# Exploring a minibinder for a bacterial CENP-V/GFA protein

The target is a bacterial CENP-V/GFA domain-containing protein. Its site spans several strands and neighbouring loops, mixing arginines with aromatic side chains, and faces a 70-residue minibinder.

Target sequence: MIAATCHCGAVRVEVPRKPRSLTNCNCSICRRYGTLWAYYKASEVRVSAAPGATSDYAWGDRRLRFVRCNICACITHWEHILPAASSRVGVNARNFEPESLGPVRIRLLDGASTWKYLG

Starting binder: GIEEVEPGYYEYELLFYVEEFDNEIQFFIYFAKNEDGEWEVVTVLYSGQLQISEEVEQEAVAEFKERVLN

Folding the sequences together gives this model.
Amino acid sequence: MIAATCHCGAVRVEVPRKPRSLTNCNCSICRRYGTLWAYYKASEVRVSAAPGATSDYAWGDRRLRFVRCNICACITHWEHILPAASSRVGVNARNFEPESLGPVRIRLLDGASTWKYLG
Amino acid sequence: GIEEVEPGYYEYELLFYVEEFDNEIQFFIYFAKNEDGEWEVVTVLYSGQLQISEEVEQEAVAEFKERVLN
């Protein structure tokens, strides 16, 4: 397992392997957060935080909730509000130590309009 | 096309029509040879906010196997 933490360390997210690529989505909320997403099946992700340590935000058609640390405000991950067995979690890869990821490909996703990866 | 992303580990971009979205969805399929020398799909990446059913994901993998590994 490798781990990402918010800046203050109160929220820890563990994943089974380094991501093969990161998604840079240009949609309204993602560009404001400045996040790079690493996707994993929900069953592969372990989130550790004390009760009450996080808050979330959902917008638009309210399919995703974006989770943040209540102390340092770092975005840690997003989840589907109505998950299925195959649903993914988006882990904010900026919260990994750079040496734990090494070099990794970043793919631009045009989430603002076409929902296509652009390269 | 097929890209070797590290030694012995490959990626293929599959455009696969998904009826629910009435659109072609990009699936990035990662594959490598297992211990027996047979190709296997290791993981599948797509835009994670799409809720793709396991059935549709398996259909995309089957299409990849037919096109690329056949």
């Amino acid at each position: 397992m490798i781990a990402a933490t918010c800046h203050c360390g109160a929220v820890r997210v563990e994943v089974p392997r380094k991501p093969r690529s990161l998604t840079n989505c240009n949609c309204s909320i993602c560009r404001r957060y400045g996040t790079l997403w690493a996707y994993y099946k929900a069953s592969e992700v372990r989130v550790s935080a004390a009760p009450g340590a996080t808050s979330d935000y959902a917008w638009g058609d309210r399919r995703l909730r974006f989770v943040r640390c209540n102390i340092c405000a770092c975005i840690t991950h997003w989840e589907h509000i109505l998950p299925a067995a195959s649903s993914r979690v988006g882990v904010n890869a900026r919260n990994f130590e750079p040496e734990s990821l090494g070099p990794v490909r970043i793919r631009l996703l045009d989430g603002a309009s076409t929902w296509k990866y652009l390269g | 096309g097929i890209e070797e992303v590290e030694p012995g580990y490959y990626e293929y971009e599959l455009l696969f029509y998904v009826e629910e979205f009435d659109n072609e969805i990009q699936f990035f399929i990662y594959f490598a040879k297992n211990e027996d020398g047979e190709w296997e799909v290791v993981t599948v990446l797509y835009s994670g906010q799409l809720q793709i059913s396991e059935e549709v994901e398996q259909e995309a993998v089957a299409e990849f196997k037919e096109r690329v590994l056949n």

All structures and binding outcomes here are computed, not measured in an assay. Each mutant makes one substitution in the reference, the best binder so far, and is compared with it.

## Y9E

How does Y9E affect binding?

Result: Predicted binding improves greatly. On the binder's second strand, Tyr9 lies against target Arg20 and hydrogen-bonds to it. Glutamate forms a salt bridge instead, replacing the one from binder Glu6, and binder Gln49 gains a hydrogen bond to target Tyr39. Better-placed charge probably helps. This mutant becomes the reference.

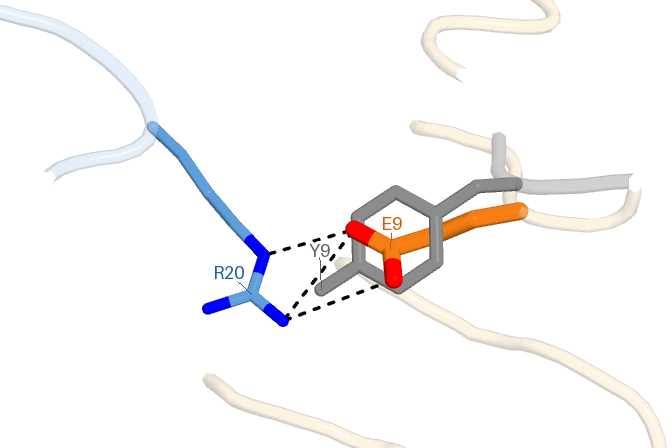
Y9E beside target Arg20, with the old side chain gray, the new one orange and target residues blue. In every panel, a dashed line is a polar contact in that particular model; the text goes by what most predictions agree on, which may be fewer bonds.

## Q49L

Should Q49L be avoided?

Result: Yes, modelled binding drops. The binder's loop residue Gln49 touches target Tyr39, Leu64, Trp78 and Trp115. Leucine keeps only Leu64 and Trp115 and cannot hydrogen-bond to Tyr39, suggesting that this largely hydrophobic patch suits a longer, polar-tipped side chain.

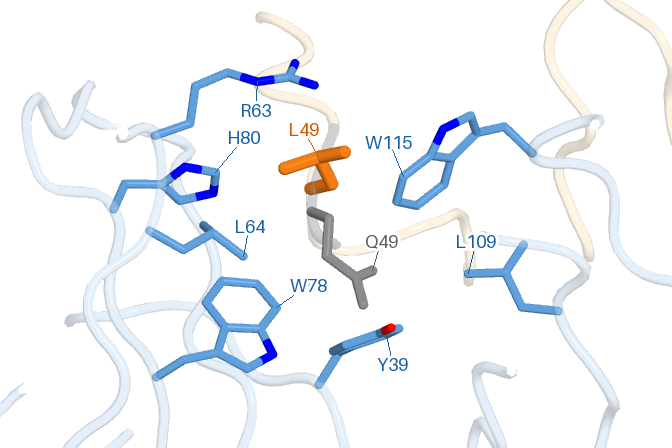
Q49L among target Tyr39, Leu64, Trp78 and Trp115.

## F28A

Any binding penalty from F28A?

Result: Yes, a large predicted penalty. Phe28, on the binder's third strand, rests against target Arg107 and Tyr117. With alanine, the binder cannot be placed reliably, so its contacts are unknown. The ring probably provides essential packing.

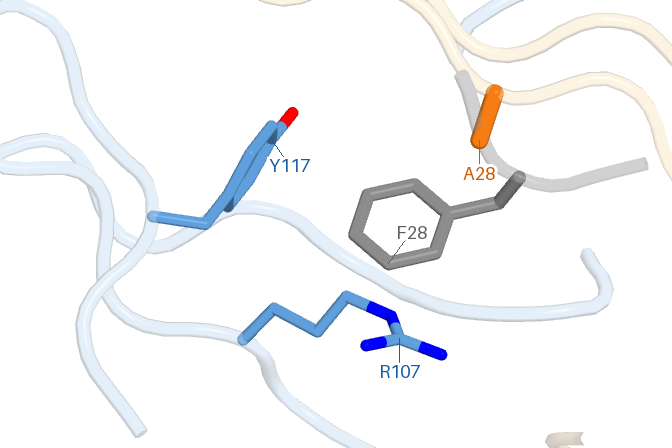
F28A laid onto the reference pose, near target Arg107 and Tyr117.

## Q51L

What is Q51L likely to do to binding?

Result: Little change is predicted. Binder Gln51 hydrogen-bonds to target Ser87 and the Leu82 backbone. Leucine gives up both bonds but still touches target His80 and Ser87, so those bonds appear dispensable. The reference keeps glutamine.

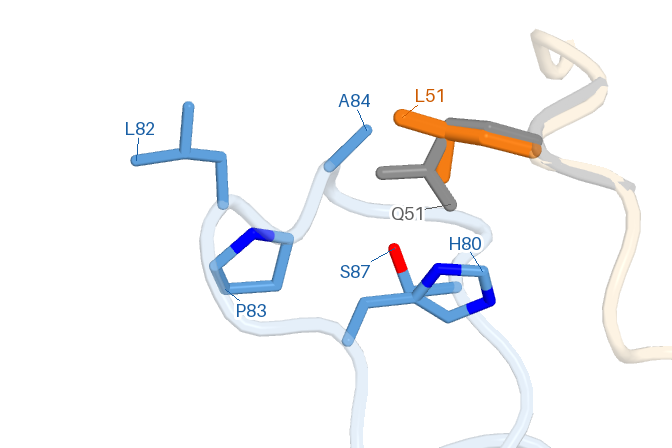
Q51L near target His80, Leu82 and Ser87.

## G48W

Is there reason to worry about G48W?

Result: Yes, binding is predicted to worsen. Tryptophan preserves the backbone hydrogen bond from binder Gly48 to target His80 and adds contact with target Tyr39 and Arg88. However, binder Val44 and Tyr46 lose their hydrogen bonds to Arg88, perhaps because the ring crowds it.

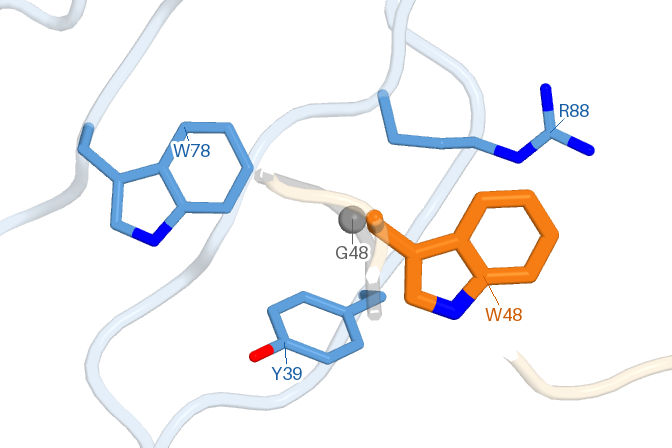
G48W beside target Tyr39, Trp78 and Arg88.

## S47E

What is the binding outcome of S47E?

Result: Computed binding is essentially unchanged. Binder Ser47 touches only target Tyr117, while glutamate hydrogen-bonds to target Tyr39 and Tyr117 and reaches Leu109 and Trp115. Binder Gln49 meanwhile lets go of Tyr39, so gains and losses may cancel. The substitution is not kept.

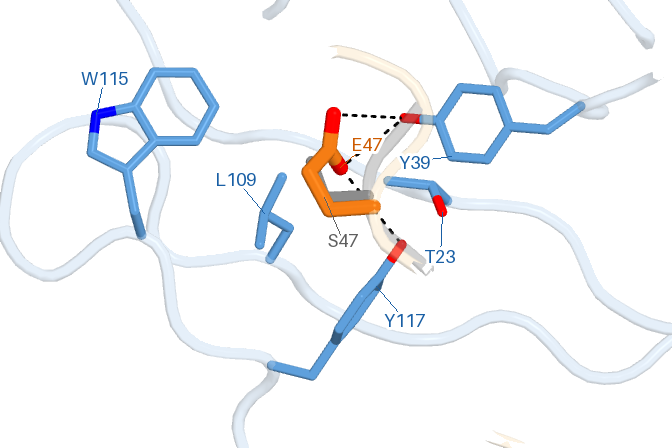
S47E among target Tyr39, Leu109, Trp115 and Tyr117.

## Y30W

Is Y30W one to avoid?

Result: Yes, predicted binding falls. Both rings at binder position 30 lie against target Arg20, but the mutant loses hydrogen bonds elsewhere, to target His80, Arg88 and Lys116. The larger ring may shift how the binder sits.

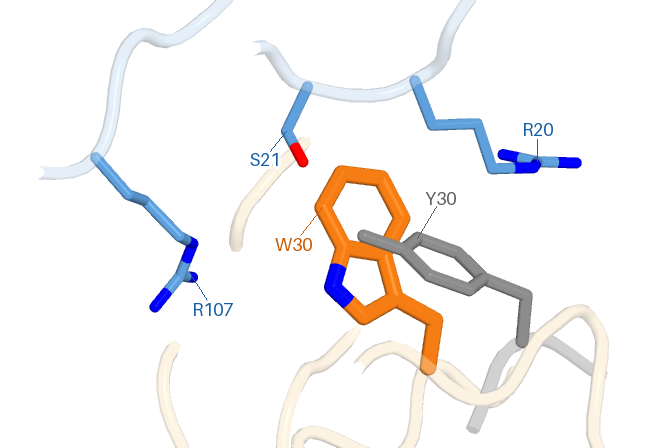
Y30W near target Arg20, Ser21 and Arg107.

## G48I

Does G48I carry a binding penalty?

Result: Yes, a heavy one is predicted. Isoleucine contacts target Tyr39, Trp78 and Arg88, but the backbone bond that binder Gly48 makes to target His80 disappears. A branched side chain probably fits poorly where glycine lets the loop approach closely.

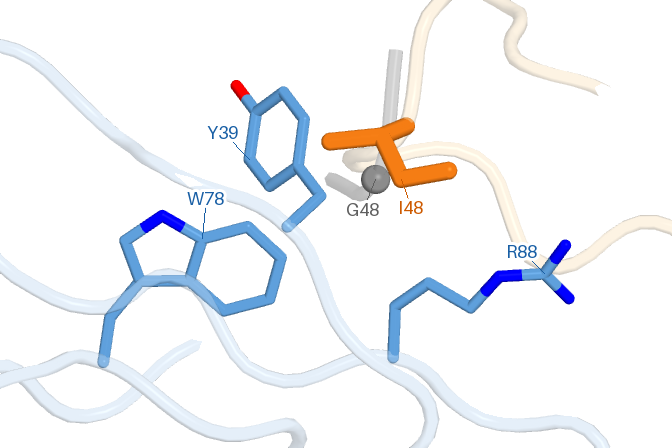
G48I beside target Tyr39, Trp78 and Arg88.

## Y46G

What should we expect from Y46G?

Result: Expect much weaker binding. Binder Tyr46 both leans on target Arg88 and hydrogen-bonds to it, whereas glycine only grazes target Arg88 and Tyr117. Binder Ser47 and Gln49 also lose contacts, suggesting that the tyrosine steadies the surrounding loop.

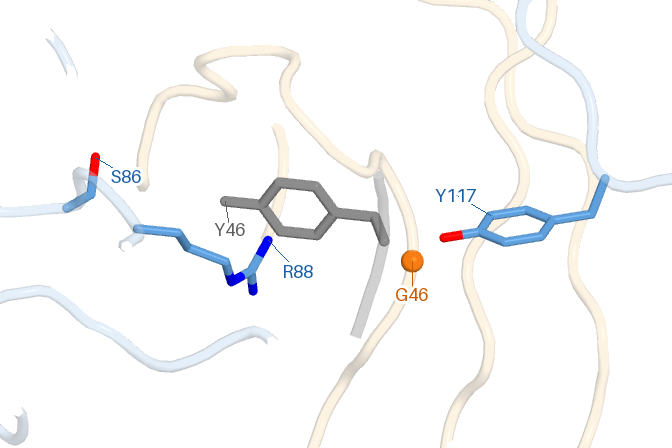
Y46G near target Ser86, Arg88 and Tyr117.

## L50M

Should L50M be a concern?

Result: Yes, modelled binding weakens. Binder Leu50 sits against target Trp115, while methionine merely brushes that ring and target His80. Both side chains are hydrophobic, so leucine's shape and lower flexibility may be what matters.

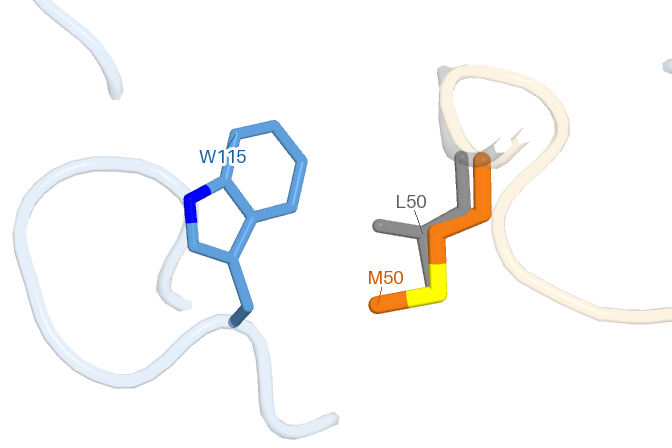
L50M beside target Trp115.

## S47P

How does binding respond to S47P?

Result: Predicted binding improves. Proline keeps binder Ser47's contact with target Tyr117 and adds target Leu109 and Trp115, without dislodging binder Gln49 as glutamate does. Its compact ring plausibly fills this hydrophobic patch while stiffening the loop. S47P joins Y9E in the reference.

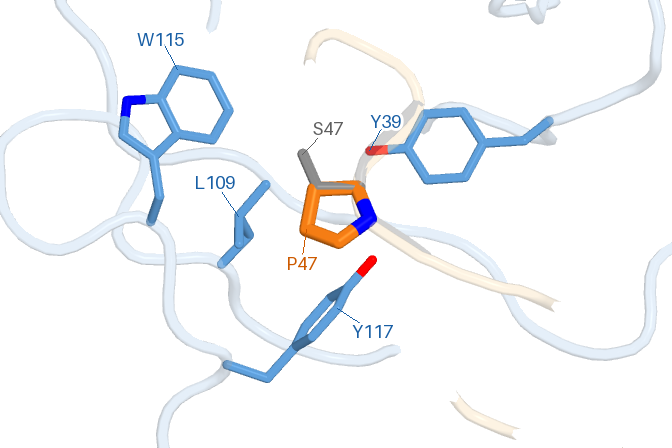
S47P among target Tyr39, Leu109, Trp115 and Tyr117.

## G48I alongside Pro47

Should G48I be avoided with proline next door?

Result: Yes, computed binding drops sharply. Isoleucine again trades glycine's backbone bond to target His80 for contact with target Tyr39, Trp78 and Arg88. This time binder Tyr46 also loses hold of Arg88. Proline apparently makes no extra room.

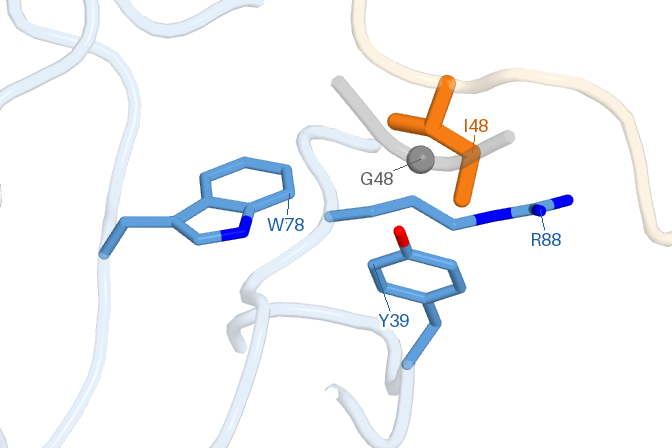
G48I near target Tyr39, Trp78 and Arg88.

## E24V

Does E24V cost any binding?

Result: No cost is predicted, and no bonus either. Binder residue 24 hydrogen-bonds to target Lys116 through its backbone, which valine can do as well as glutamate. That probably explains the tolerance. The reference keeps glutamate.

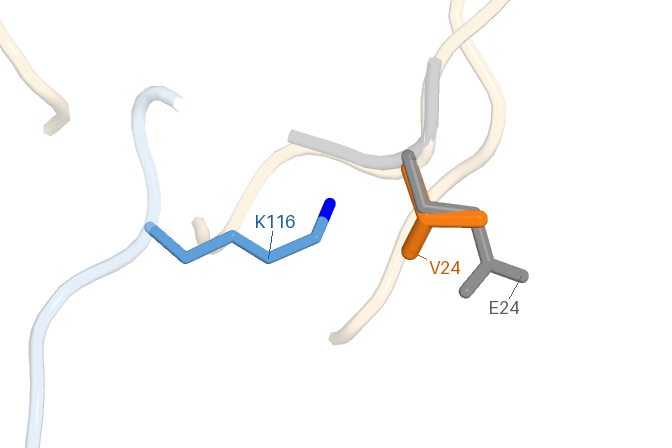
E24V beside target Lys116.

## Q51R

What is the likely effect of Q51R?

Result: Modelled binding stays about level. Arginine keeps binder Gln51's bond to the target Leu82 backbone and exchanges contacts with target His80 and Ser87 for Ala84. As with leucine, the position seems accommodating, and the reference is unchanged.

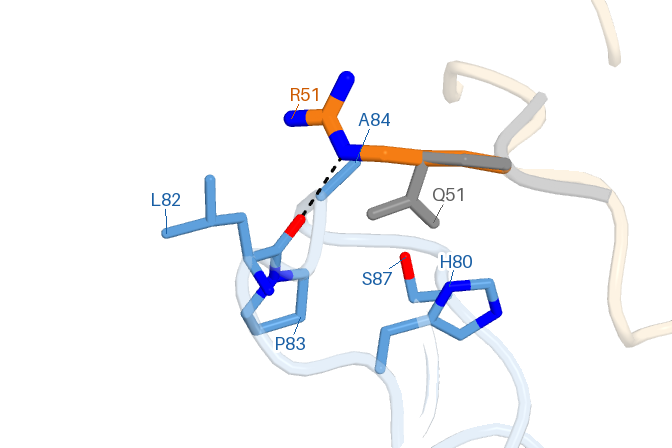
Q51R near target His80, Leu82, Ala84 and Ser87.

## I52S

Need we worry about I52S?

Result: Yes, binding is predicted to worsen greatly. Isoleucine and serine make the same backbone hydrogen bond to target Ser86, so direct contacts do not explain it. Binder Gln49 and Leu50 lose some packing, hinting that Ile52 supports the loop's shape.

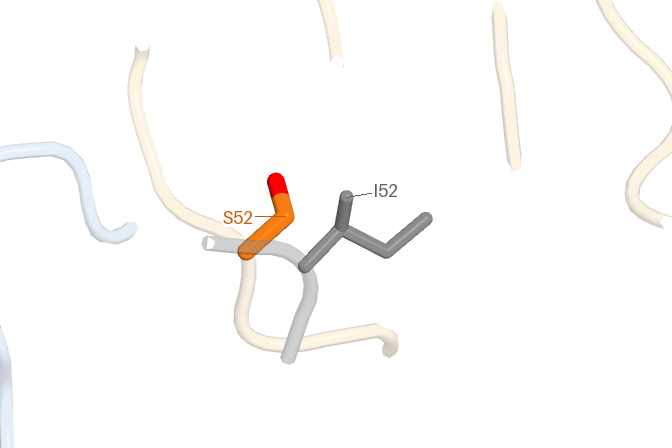
I52S, with no target residue close enough to draw.

## T43E

How does T43E fare?

Result: Computed binding improves. Thr43, on the binder's fourth strand, simply touches target Arg20. Glutamate retains that contact and forms salt bridges with target Arg17 and Arg20, a charge match that likely accounts for the gain. T43E is carried forward.

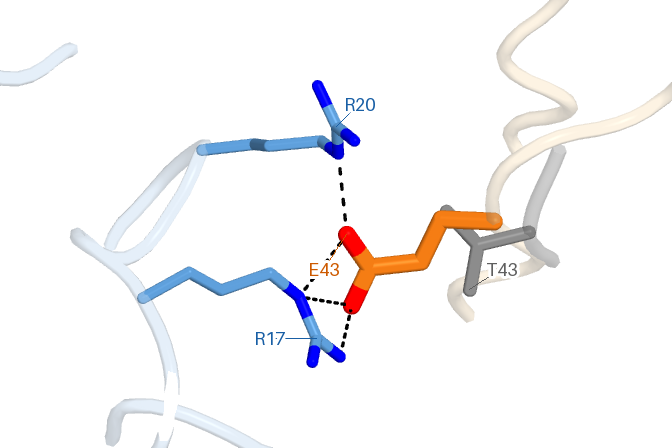
T43E beside target Arg17 and Arg20.

## Q26Y

Should a designer avoid Q26Y?

Result: Not necessarily; it is predicted to be neutral. Binder Gln26 touches target Tyr117 and hydrogen-bonds to its backbone. Tyrosine loses the bond but rests against both target Lys116 and Tyr117, perhaps an even trade. Glutamine stays.

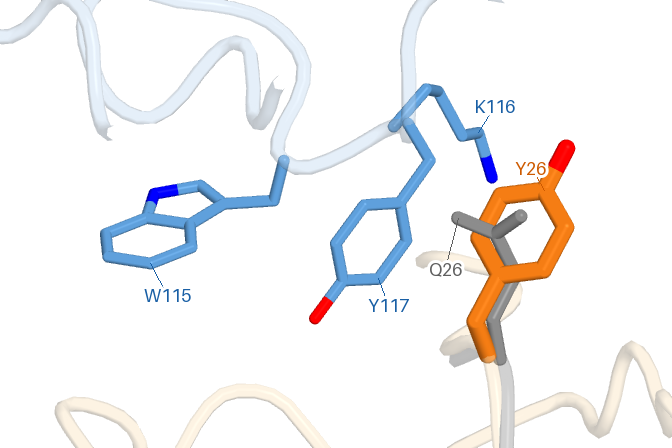
Q26Y near target Trp115, Lys116 and Tyr117.

## P47L

Is there a binding penalty for P47L?

Result: Yes, a penalty is predicted. Leucine retains proline's contacts with target Leu109 and Trp115 but misses Tyr117, and binder Gly48 loses its bond to target His80. Hydrophobicity alone seems unable to replace proline's shape and backbone constraint.

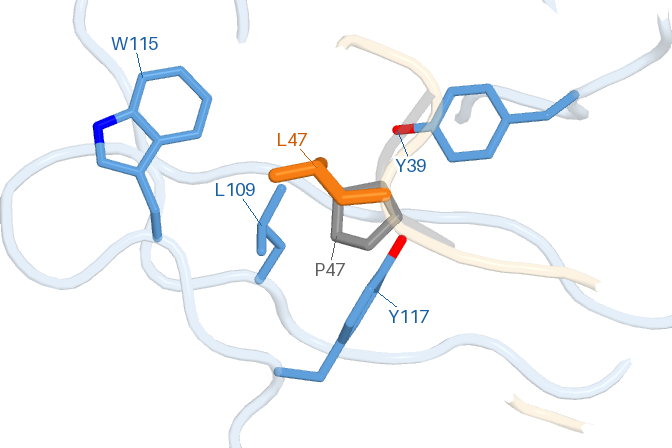
P47L among target Tyr39, Leu109, Trp115 and Tyr117.

## E9F

What is E9F likely to do?

Result: It is expected to diminish binding. Phenylalanine lies against target Arg20 but cannot form glutamate's salt bridge, and binder Glu11 loses its bridge to target Arg105. Together with the tyrosine comparison, this suggests that charge serves better here than an aromatic ring.

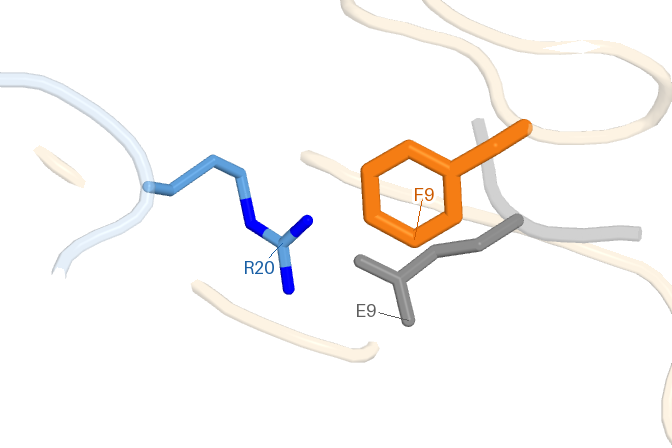
E9F beside target Arg20.

## Y9E+T43E+S47P

The best design in the series combines Y9E+T43E+S47P. Its predicted binding is far better than the starting binder's, and its interface is modelled with confidence.

Final binder: GIEEVEPGEYEYELLFYVEEFDNEIQFFIYFAKNEDGEWEVVEVLYPGQLQISEEVEQEAVAEFKERVLN

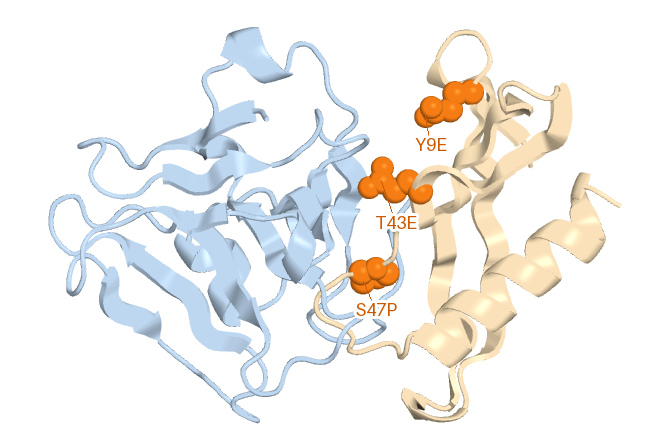
The final complex, with the target pale blue, the binder pale orange and the Y9E+T43E+S47P side chains as orange spheres.

## What this target wants from a binder

Along the binder's strands, the predictions favor glutamates facing the target's arginines: Glu9 against Arg20, and Glu43 against Arg17 and Arg20. They also favor keeping binder Phe28 against target Arg107 and Tyr117, and tyrosine over tryptophan at binder position 30.

In the binder's loop, shape appears decisive. The preferred arrangement has Tyr46 holding target Arg88, a compact Pro47 against target Leu109, Trp115 and Tyr117, and Gly48 bonding through its backbone to target His80. Binder Gln49 offers a polar tip to target Tyr39, binder Leu50 covers target Trp115, and binder Ile52 may brace the loop. Binder positions 24, 26 and 51 tolerate the substitutions tried.

The predictions argue against bulk at binder position 48, an aromatic ring at 9, and trimming the large side chains at 28, 46 or 52. Extra contacts at one position seem to offer little when they cost its neighbours theirs.